The starting design is a nanobody modelled against an ArsR-family helix-turn-helix transcriptional regulator from Geotalea. It sits mostly on the target's helices, using all three CDRs and a little framework.

Target sequence: MTVEEQALLIRILGHPVRLRIVTELGDRCVCVKEMWQHLCLPQAVVSQHLKVLKESGIVTARREGTRVCYSLQAELMAELVTVLSPRKVPAPCASDPSGRQ

Starting nanobody: QVQLQESGGGLVQAGGSLRLSCAASGTDFRNNGMGWYRQAPGKQREWVAGIYSSGRTSYADFVKGRFTISRDNAKNTVFLQMNSLKPEDTAVYYCNRLFQGLDGEEDPWGKGTQVTVSS

Modelled complex:
């Protein structure tokens, strides 16, 4: 991802309802009916935010008969988590001749 | 001011192809994600496809592999290659930055380009 794409996706996640949807999904596949029940939000509100998340690629949809179920795109989410994590200084090497312990 | 000019529409028989173009000016085009939208009479405008500054693409479910979005940053141009066209693809097609209407924010739209698919 470019920094511009990263910033856009972070902006997409920067809405309380969309963040709650992402948290609700976790590593599961959740059908939309269960999602609005768990979130205690109107179907129309949840559907609006799911459309945004789907357009961004953060979630994917799968049809199961008459139901539509959603899951996170795990690789995209992992990349965003890496972007948001502070860069860690590598632990000093135990065998490093400098002996900085 | 951003200005958008869509072109390449027309009348085509079902199963045919069209290539839409969108010229953008007055913006940092290469740093923006761009998309195609469409609006049929009496319906809401809907997202069709998007392309990010990275080149990553995404498509609405109804596309089902028939359309391909691309961009030429040197020419500030976005394209939509439309294959296997169906009568239900009949609409005015627009380009814009991605996520129009997000949280109540919407950029100005161009005039669009009419695509008409006859059976």
């Amino acid at each position: 991802m470019t920094v511009e794409e990263q910033a856009l996706l972070i902006r997409i996640l920067g809405h309380p309802v969309r963040l709650r949807i992402v948290t609700e999904l976790g590593d599961r596949c959740v059908c939309v009916k269960e999602m609005w029940q768990h979130l205690c939000l109107p179907q129309a509100v949840v559907s609006q935010h799911l459309k945004v998340l789907k357009e961004s690629g953060i979630v994917t949809a799968r049809r199961e008969g008459t139901r539509v179920c959603y899951s996170l795109q795990a690789e995209l989410m992992a990349e965003l988590v890496t972007v948001l994590s502070p860069r860690k200084v590598p632990a000093p090497c135990a065998s490093d001749p400098s002996g900085r312990q | 001011q951003v200005q958008l000019q869509e072109s390449g529409g027309g009348l085509v028989q079902a199963g045919g192809s069209l290539r839409l173009s969108c010229a953008a000016s007055g913006t940092d085009f290469r740093n923006n994600g761009m998309g195609w939208y469409r609006q049929a009479p009496g319906k809401q405008r809907e997202w069709v496809a998007g392309i990010y500054s990275s080149g990553r693409t995404s498509y609405a479910d109804f596309v089902k592999g028939r359309f391909t979005i691309s961009r030429d940053n040197a020419k500030n141009t976005v394209f939509l290659q439309m294959n296997s066209l169906k009568p239900e693809d009949t609409a005015v097609y627009y380009c814009n930055r991605l996520f129009q209407g997000l949280d109540g924010e919407e950029d100005p739209w161009g005039k669009g380009t009419q695509v008409t698919v006859s059976s």

The structures here are computed, and every outcome is a prediction from the modelled interface, not a measurement. Numbering runs sequentially along each chain, with no antibody scheme.

The binder's CDR2 meets target Glu5 and Ser56, while its CDR3 lays Phe99 across target Leu8, Ile12 and Val52 and pairs acidic side chains with target Arg11 and Arg18. Each step modifies the best design so far, the parent, which stays unless I say otherwise.

Step 1 combines Y52R, S54T and R56F in CDR2. All three original residues touch target Glu5: Tyr52 by packing, Ser54 by a hydrogen bond and Arg56 by a salt bridge. Tyr52 also hydrogen-bonds to the target's Ser56 backbone. With these changes in place, predicted binding is far weaker than for the parent. No reliable pose emerges, perhaps because so much is disturbed around Glu5 at once.

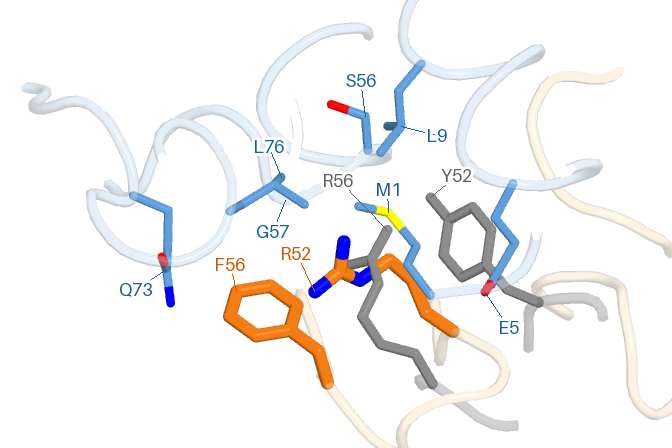
Y52R and R56F near target Glu5, Ser56 and Leu76, with old side chains gray, new ones orange and target residues blue. Dashes in these pictures mark polar contacts in a single prediction; a bond that most other predictions lack is treated as absent in the text.

Step 2 is L102F in CDR3, where the leucine rests against target Val52. It renders the binder less sticky in the prediction. The model cannot place this variant confidently, so crowding by the ring is only a guess.

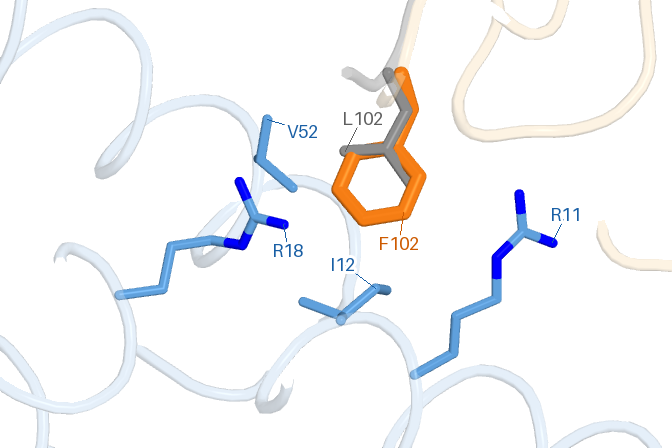
L102F with target Arg11, Ile12 and Val52.

Step 3 pairs G33P in CDR1 with F99I. Gly33 has no consistent contact, while Phe99 covers target Leu8, Ile12, Val52, Glu55 and Ser56. Introduce both and you get a large predicted improvement, making this the new parent. Pro33 packs against target Glu5 and Leu8, and Ile99 keeps Ile12, Glu55 and Ser56, though binder Ser58 loses a hydrogen bond. Proline may fill a gap and stiffen the loop, but the credit belongs to the pair.

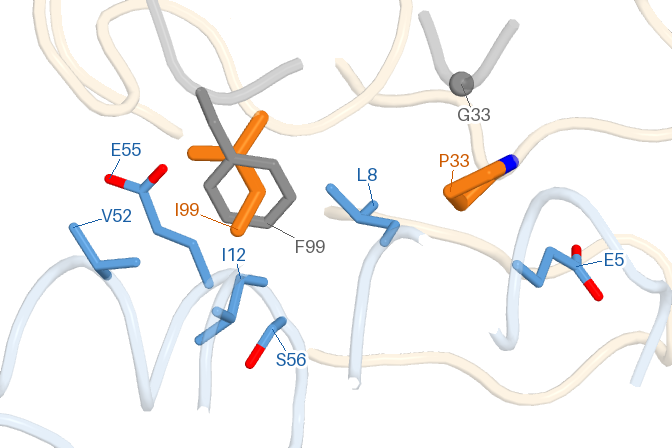
G33P and F99I with target Glu5, Leu8 and Ile12.

Step 4 brings S54K, S58H and L102F. In this parent, Ser54 has no stable contact, Ser58 grazes target Lys54 and Glu55, and Leu102 lies against target Arg11 and Ile12. Predicted binding is stronger, and all three carry forward. His58 hydrogen-bonds to the target backbone at Glu55 and Gly57 and packs against Ser56 and Gly57. Lys54 only brushes target Met1, and Phe102 keeps leucine's partners, so the histidine's longer polar reach is the likeliest, though unproven, explanation.

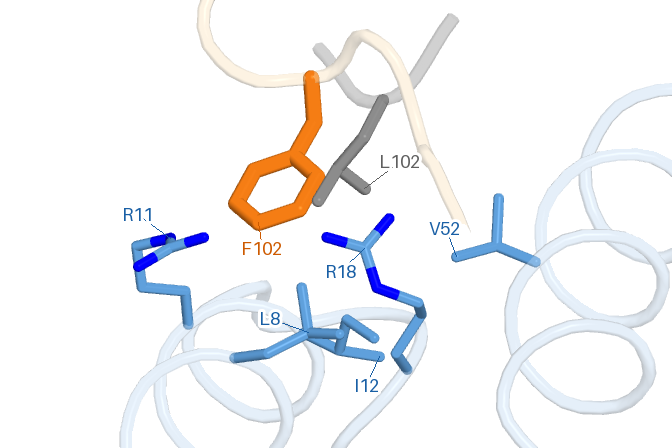
L102F with target Leu8, Arg11 and Ile12.

Step 5 is F102L, removing the ring from target Arg11 and Ile12. The binder comes out stickier in the model and becomes the parent. Leu102 touches just Arg11, so contacts alone don't explain the gain. Leucine has now beaten phenylalanine in two backgrounds, suggesting that step 4 gained through its CDR2 changes.

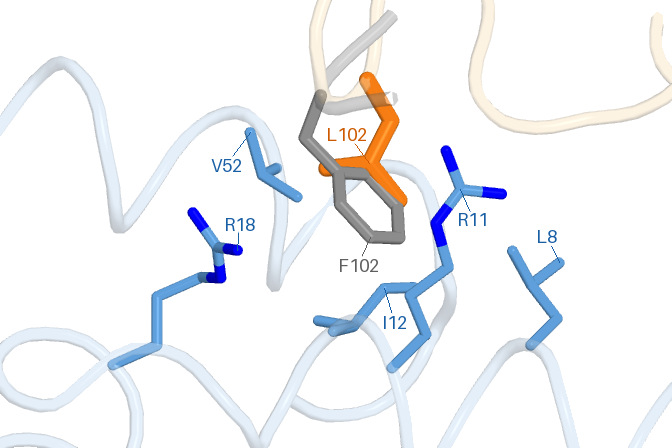
F102L with target Leu8, Arg11 and Ile12.

Step 6 combines P33V, Y52F and S53H. Pro33 sits on target Glu5 and Leu8, Tyr52 bonds to the Ser56 backbone, and Ser53 holds Glu5 through both side chain and backbone. What you get is a predicted decline. Val33 keeps proline's contacts and Phe52 adds target Met1, Leu9 and Leu76, but the side-chain hydrogen bonds from 52 and 53 vanish. The extra nonpolar packing apparently doesn't compensate.

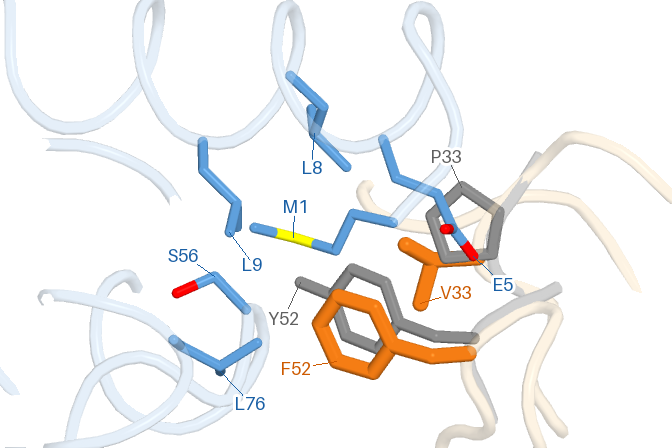
P33V and Y52F with target Glu5, Leu8 and Ser56.

Step 7 is L98M, at a CDR3 residue that only skims target Leu8 and Glu55. Predicted binding is about the same as the parent's. Met98 reaches target Ser56 and binder Tyr52 gains Leu76, but framework Tyr37 loses target Glu55 and Pro33 loses Leu8. It looks like an even trade.

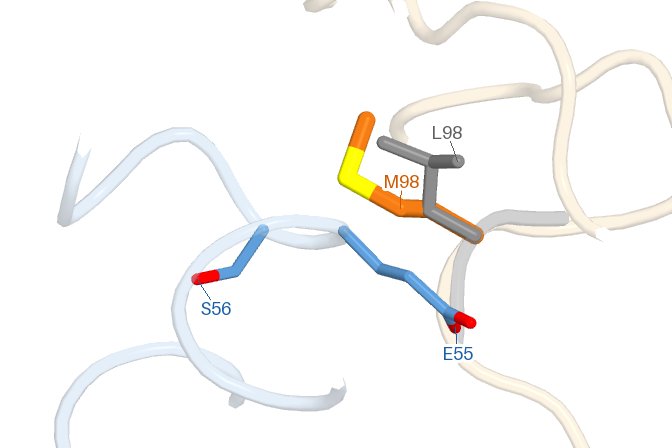
L98M with target Glu55 and Ser56.

Step 8 is Y52T, replacing the ring that lies on target Glu5 and bonds to the Ser56 backbone. This leaves the binder far less sticky in the prediction. Thr52 hardly reaches Glu5, and binder Pro33 slips off Leu8. Threonine has a hydroxyl too, but is presumably too short to deliver it or fill the space.

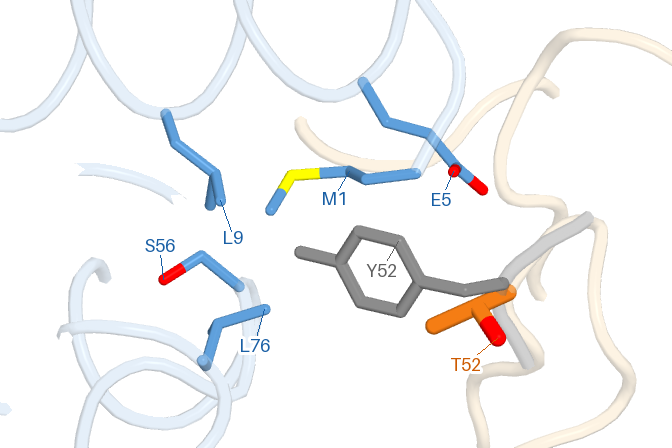
Y52T with target Glu5 and Ser56.

Step 9 pairs Y52I with I99R. Besides Tyr52's hold on target Glu5 and Ser56, this involves Ile99, which now contacts target Leu8, Ile12, Glu55 and Ser56. The result is a steep predicted decline, with no trustworthy pose. Losing the tyrosine could suffice, though a charge on that nonpolar patch may also be costly.

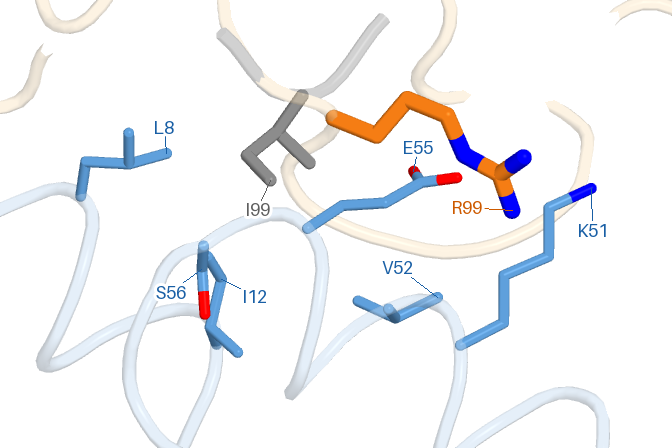
I99R with target Leu8, Ile12 and Glu55.

Step 10 combines P33I, H58N and I99L. Pro33 and Ile99 share target Leu8, and His58 bonds to the Glu55 and Gly57 backbone. With all three, computed binding is weaker. Neither Ile33 nor Leu99 touches Leu8, Asn58 shifts its bonding to target Lys54 and Glu55, and binder Tyr37 loses Glu55. Exact shape seems to matter, though no single change can be blamed.

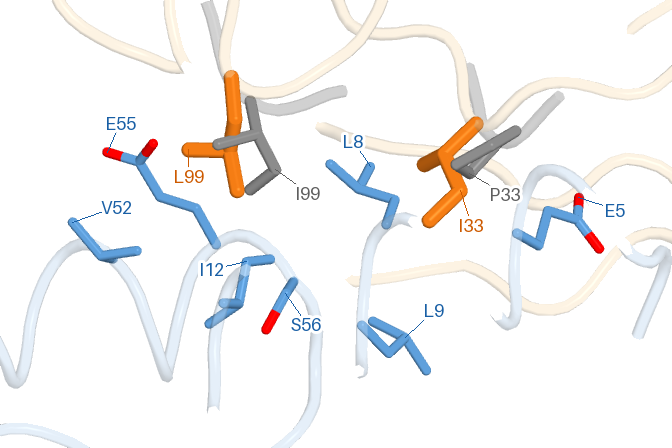
P33I and I99L with target Glu5, Leu8 and Ile12.

Step 11 is D28E in CDR1, where the aspartate sits near the like-charged target Glu4. It makes the binder no more or less sticky in the model. Glu28 has no lasting contact, so that repulsion was probably minor.

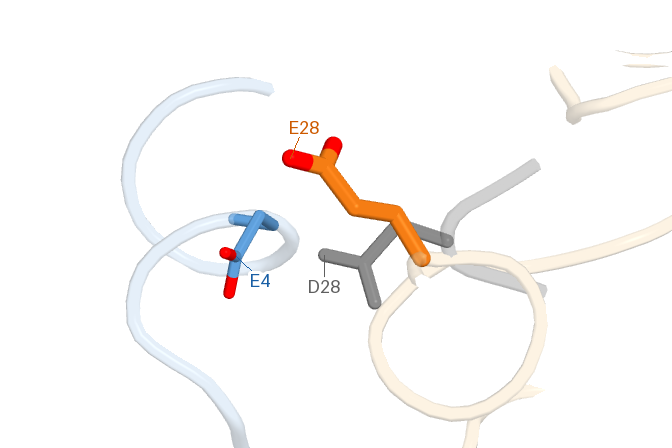
D28E with target Glu4.

Step 12 pairs Y52F with H58N. Both original residues bond to target backbone, Tyr52 at Ser56 and His58 at Glu55 and Gly57. Introduce these and predicted binding declines. Phe52 gains target Met1 and Leu9 but cannot make the hydrogen bond, Asn58 gives up Gly57 for Lys54, and binder Tyr37 and Trp47 lose contacts. A looser grip on this stretch is the likely cost.

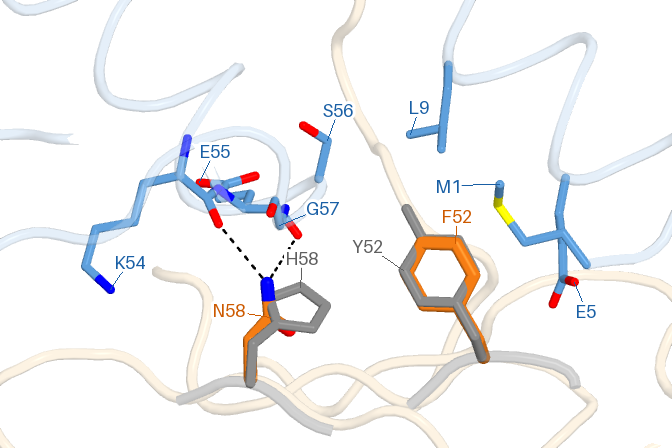
Y52F and H58N with target Glu55, Ser56 and Gly57.

Step 13 is S53G, at the serine that holds target Glu5 by side chain and backbone. Predicted binding is weaker than the parent's. Gly53 keeps only the backbone bond, which suggests the hydroxyl matters, although glycine's flexibility could contribute.

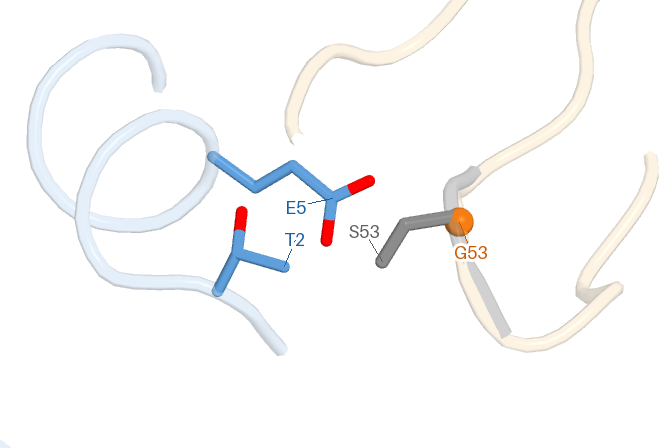
S53G with target Thr2 and Glu5.

Step 14 pairs P33H with Y52S. Both original residues lean on target Glu5, with Pro33 also on Leu8 and Tyr52 bonded to Ser56. The binder is predicted to be far less sticky, and its placement is uncertain. That fits the result of shortening Tyr52 in step 8, so histidine's share is unknown.

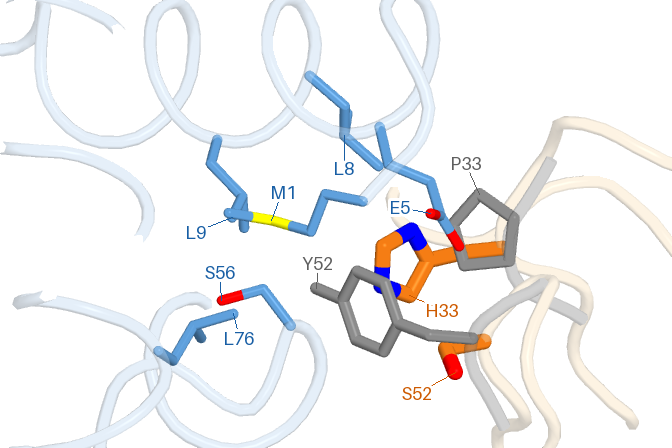
P33H and Y52S with target Glu5, Leu8 and Ser56.

Step 15 is R56W. In this parent, the arginine hydrogen-bonds to target Gln73 and forms a salt bridge with Glu75. You get essentially no shift in predicted binding. Trp56 packs against target Gly57, Gln73 and Leu76 and hydrogen-bonds to Glu75, plausibly making up for the lost charge pair.

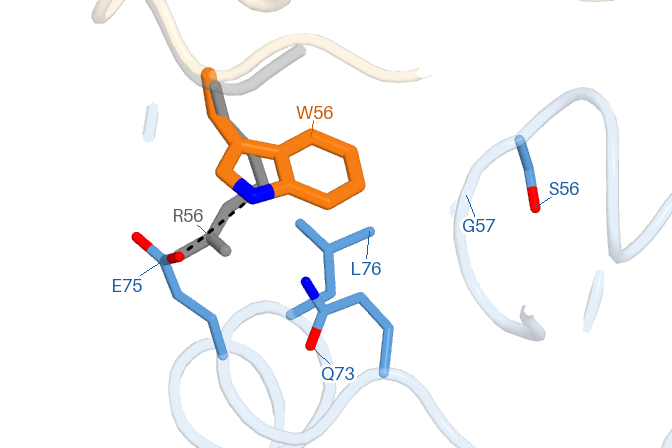
R56W with target Gln73, Glu75 and Leu76.

Step 16 combines N32K, P33H and Y52S. Asn32 only grazes target Glu4 and Glu5, while Pro33 and Tyr52 sit against Glu5. Computed binding is far weaker, with no dependable pose. A lysine near those acids evidently doesn't rescue the other two changes.

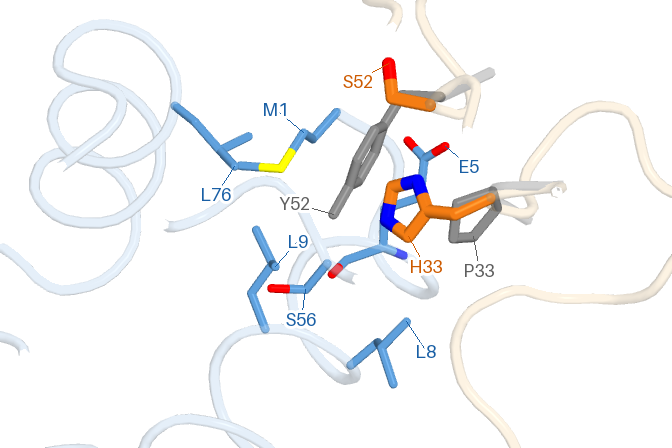
P33H and Y52S laid onto the earlier design's pose, with target Glu5, Leu8 and Ser56.

The best design is the one from step 5, carrying G33P, S54K, S58H and F99I. Its interface is confidently modelled, and its predicted binding is far better than the start's.

Final nanobody: QVQLQESGGGLVQAGGSLRLSCAASGTDFRNNPMGWYRQAPGKQREWVAGIYSKGRTHYADFVKGRFTISRDNAKNTVFLQMNSLKPEDTAVYYCNRLIQGLDGEEDPWGKGTQVTVSS

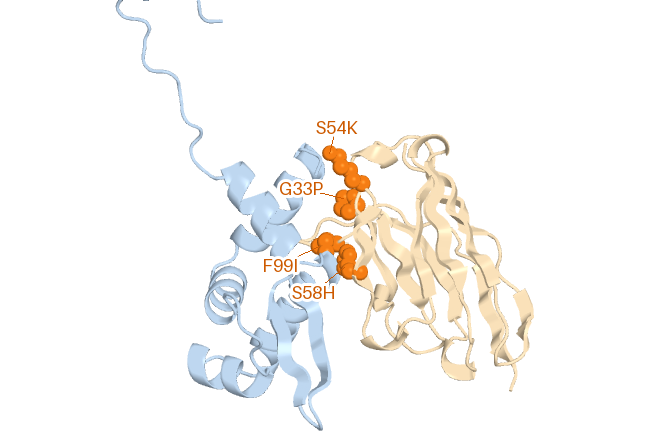
The whole final complex, target pale blue and binder pale orange, with side chains that differ from the start as orange spheres.

For this target, the predictions favor compact nonpolar side chains over its Leu8 and Ile12, supplied by binder Pro33 and Ile99 together, plus hydrogen bonds to its Glu5 and its backbone from Glu55 to Gly57. On the binder, tyrosine at 52 is the clearest preference, apparently for both ring and hydroxyl. Serine is favored at 53 and leucine at 102, with histidine at 58 supported only alongside other changes. Binder Asp103 and Glu105 pair with target Arg11, and Asp61 with target Lys54, but none was varied. Positions 28, 56 and 98 tolerate some change. The predictions argue against shrinking Tyr52, enlarging Leu102 to phenylalanine, or trading the hydroxyls at 52 and 53 for more nonpolar contact.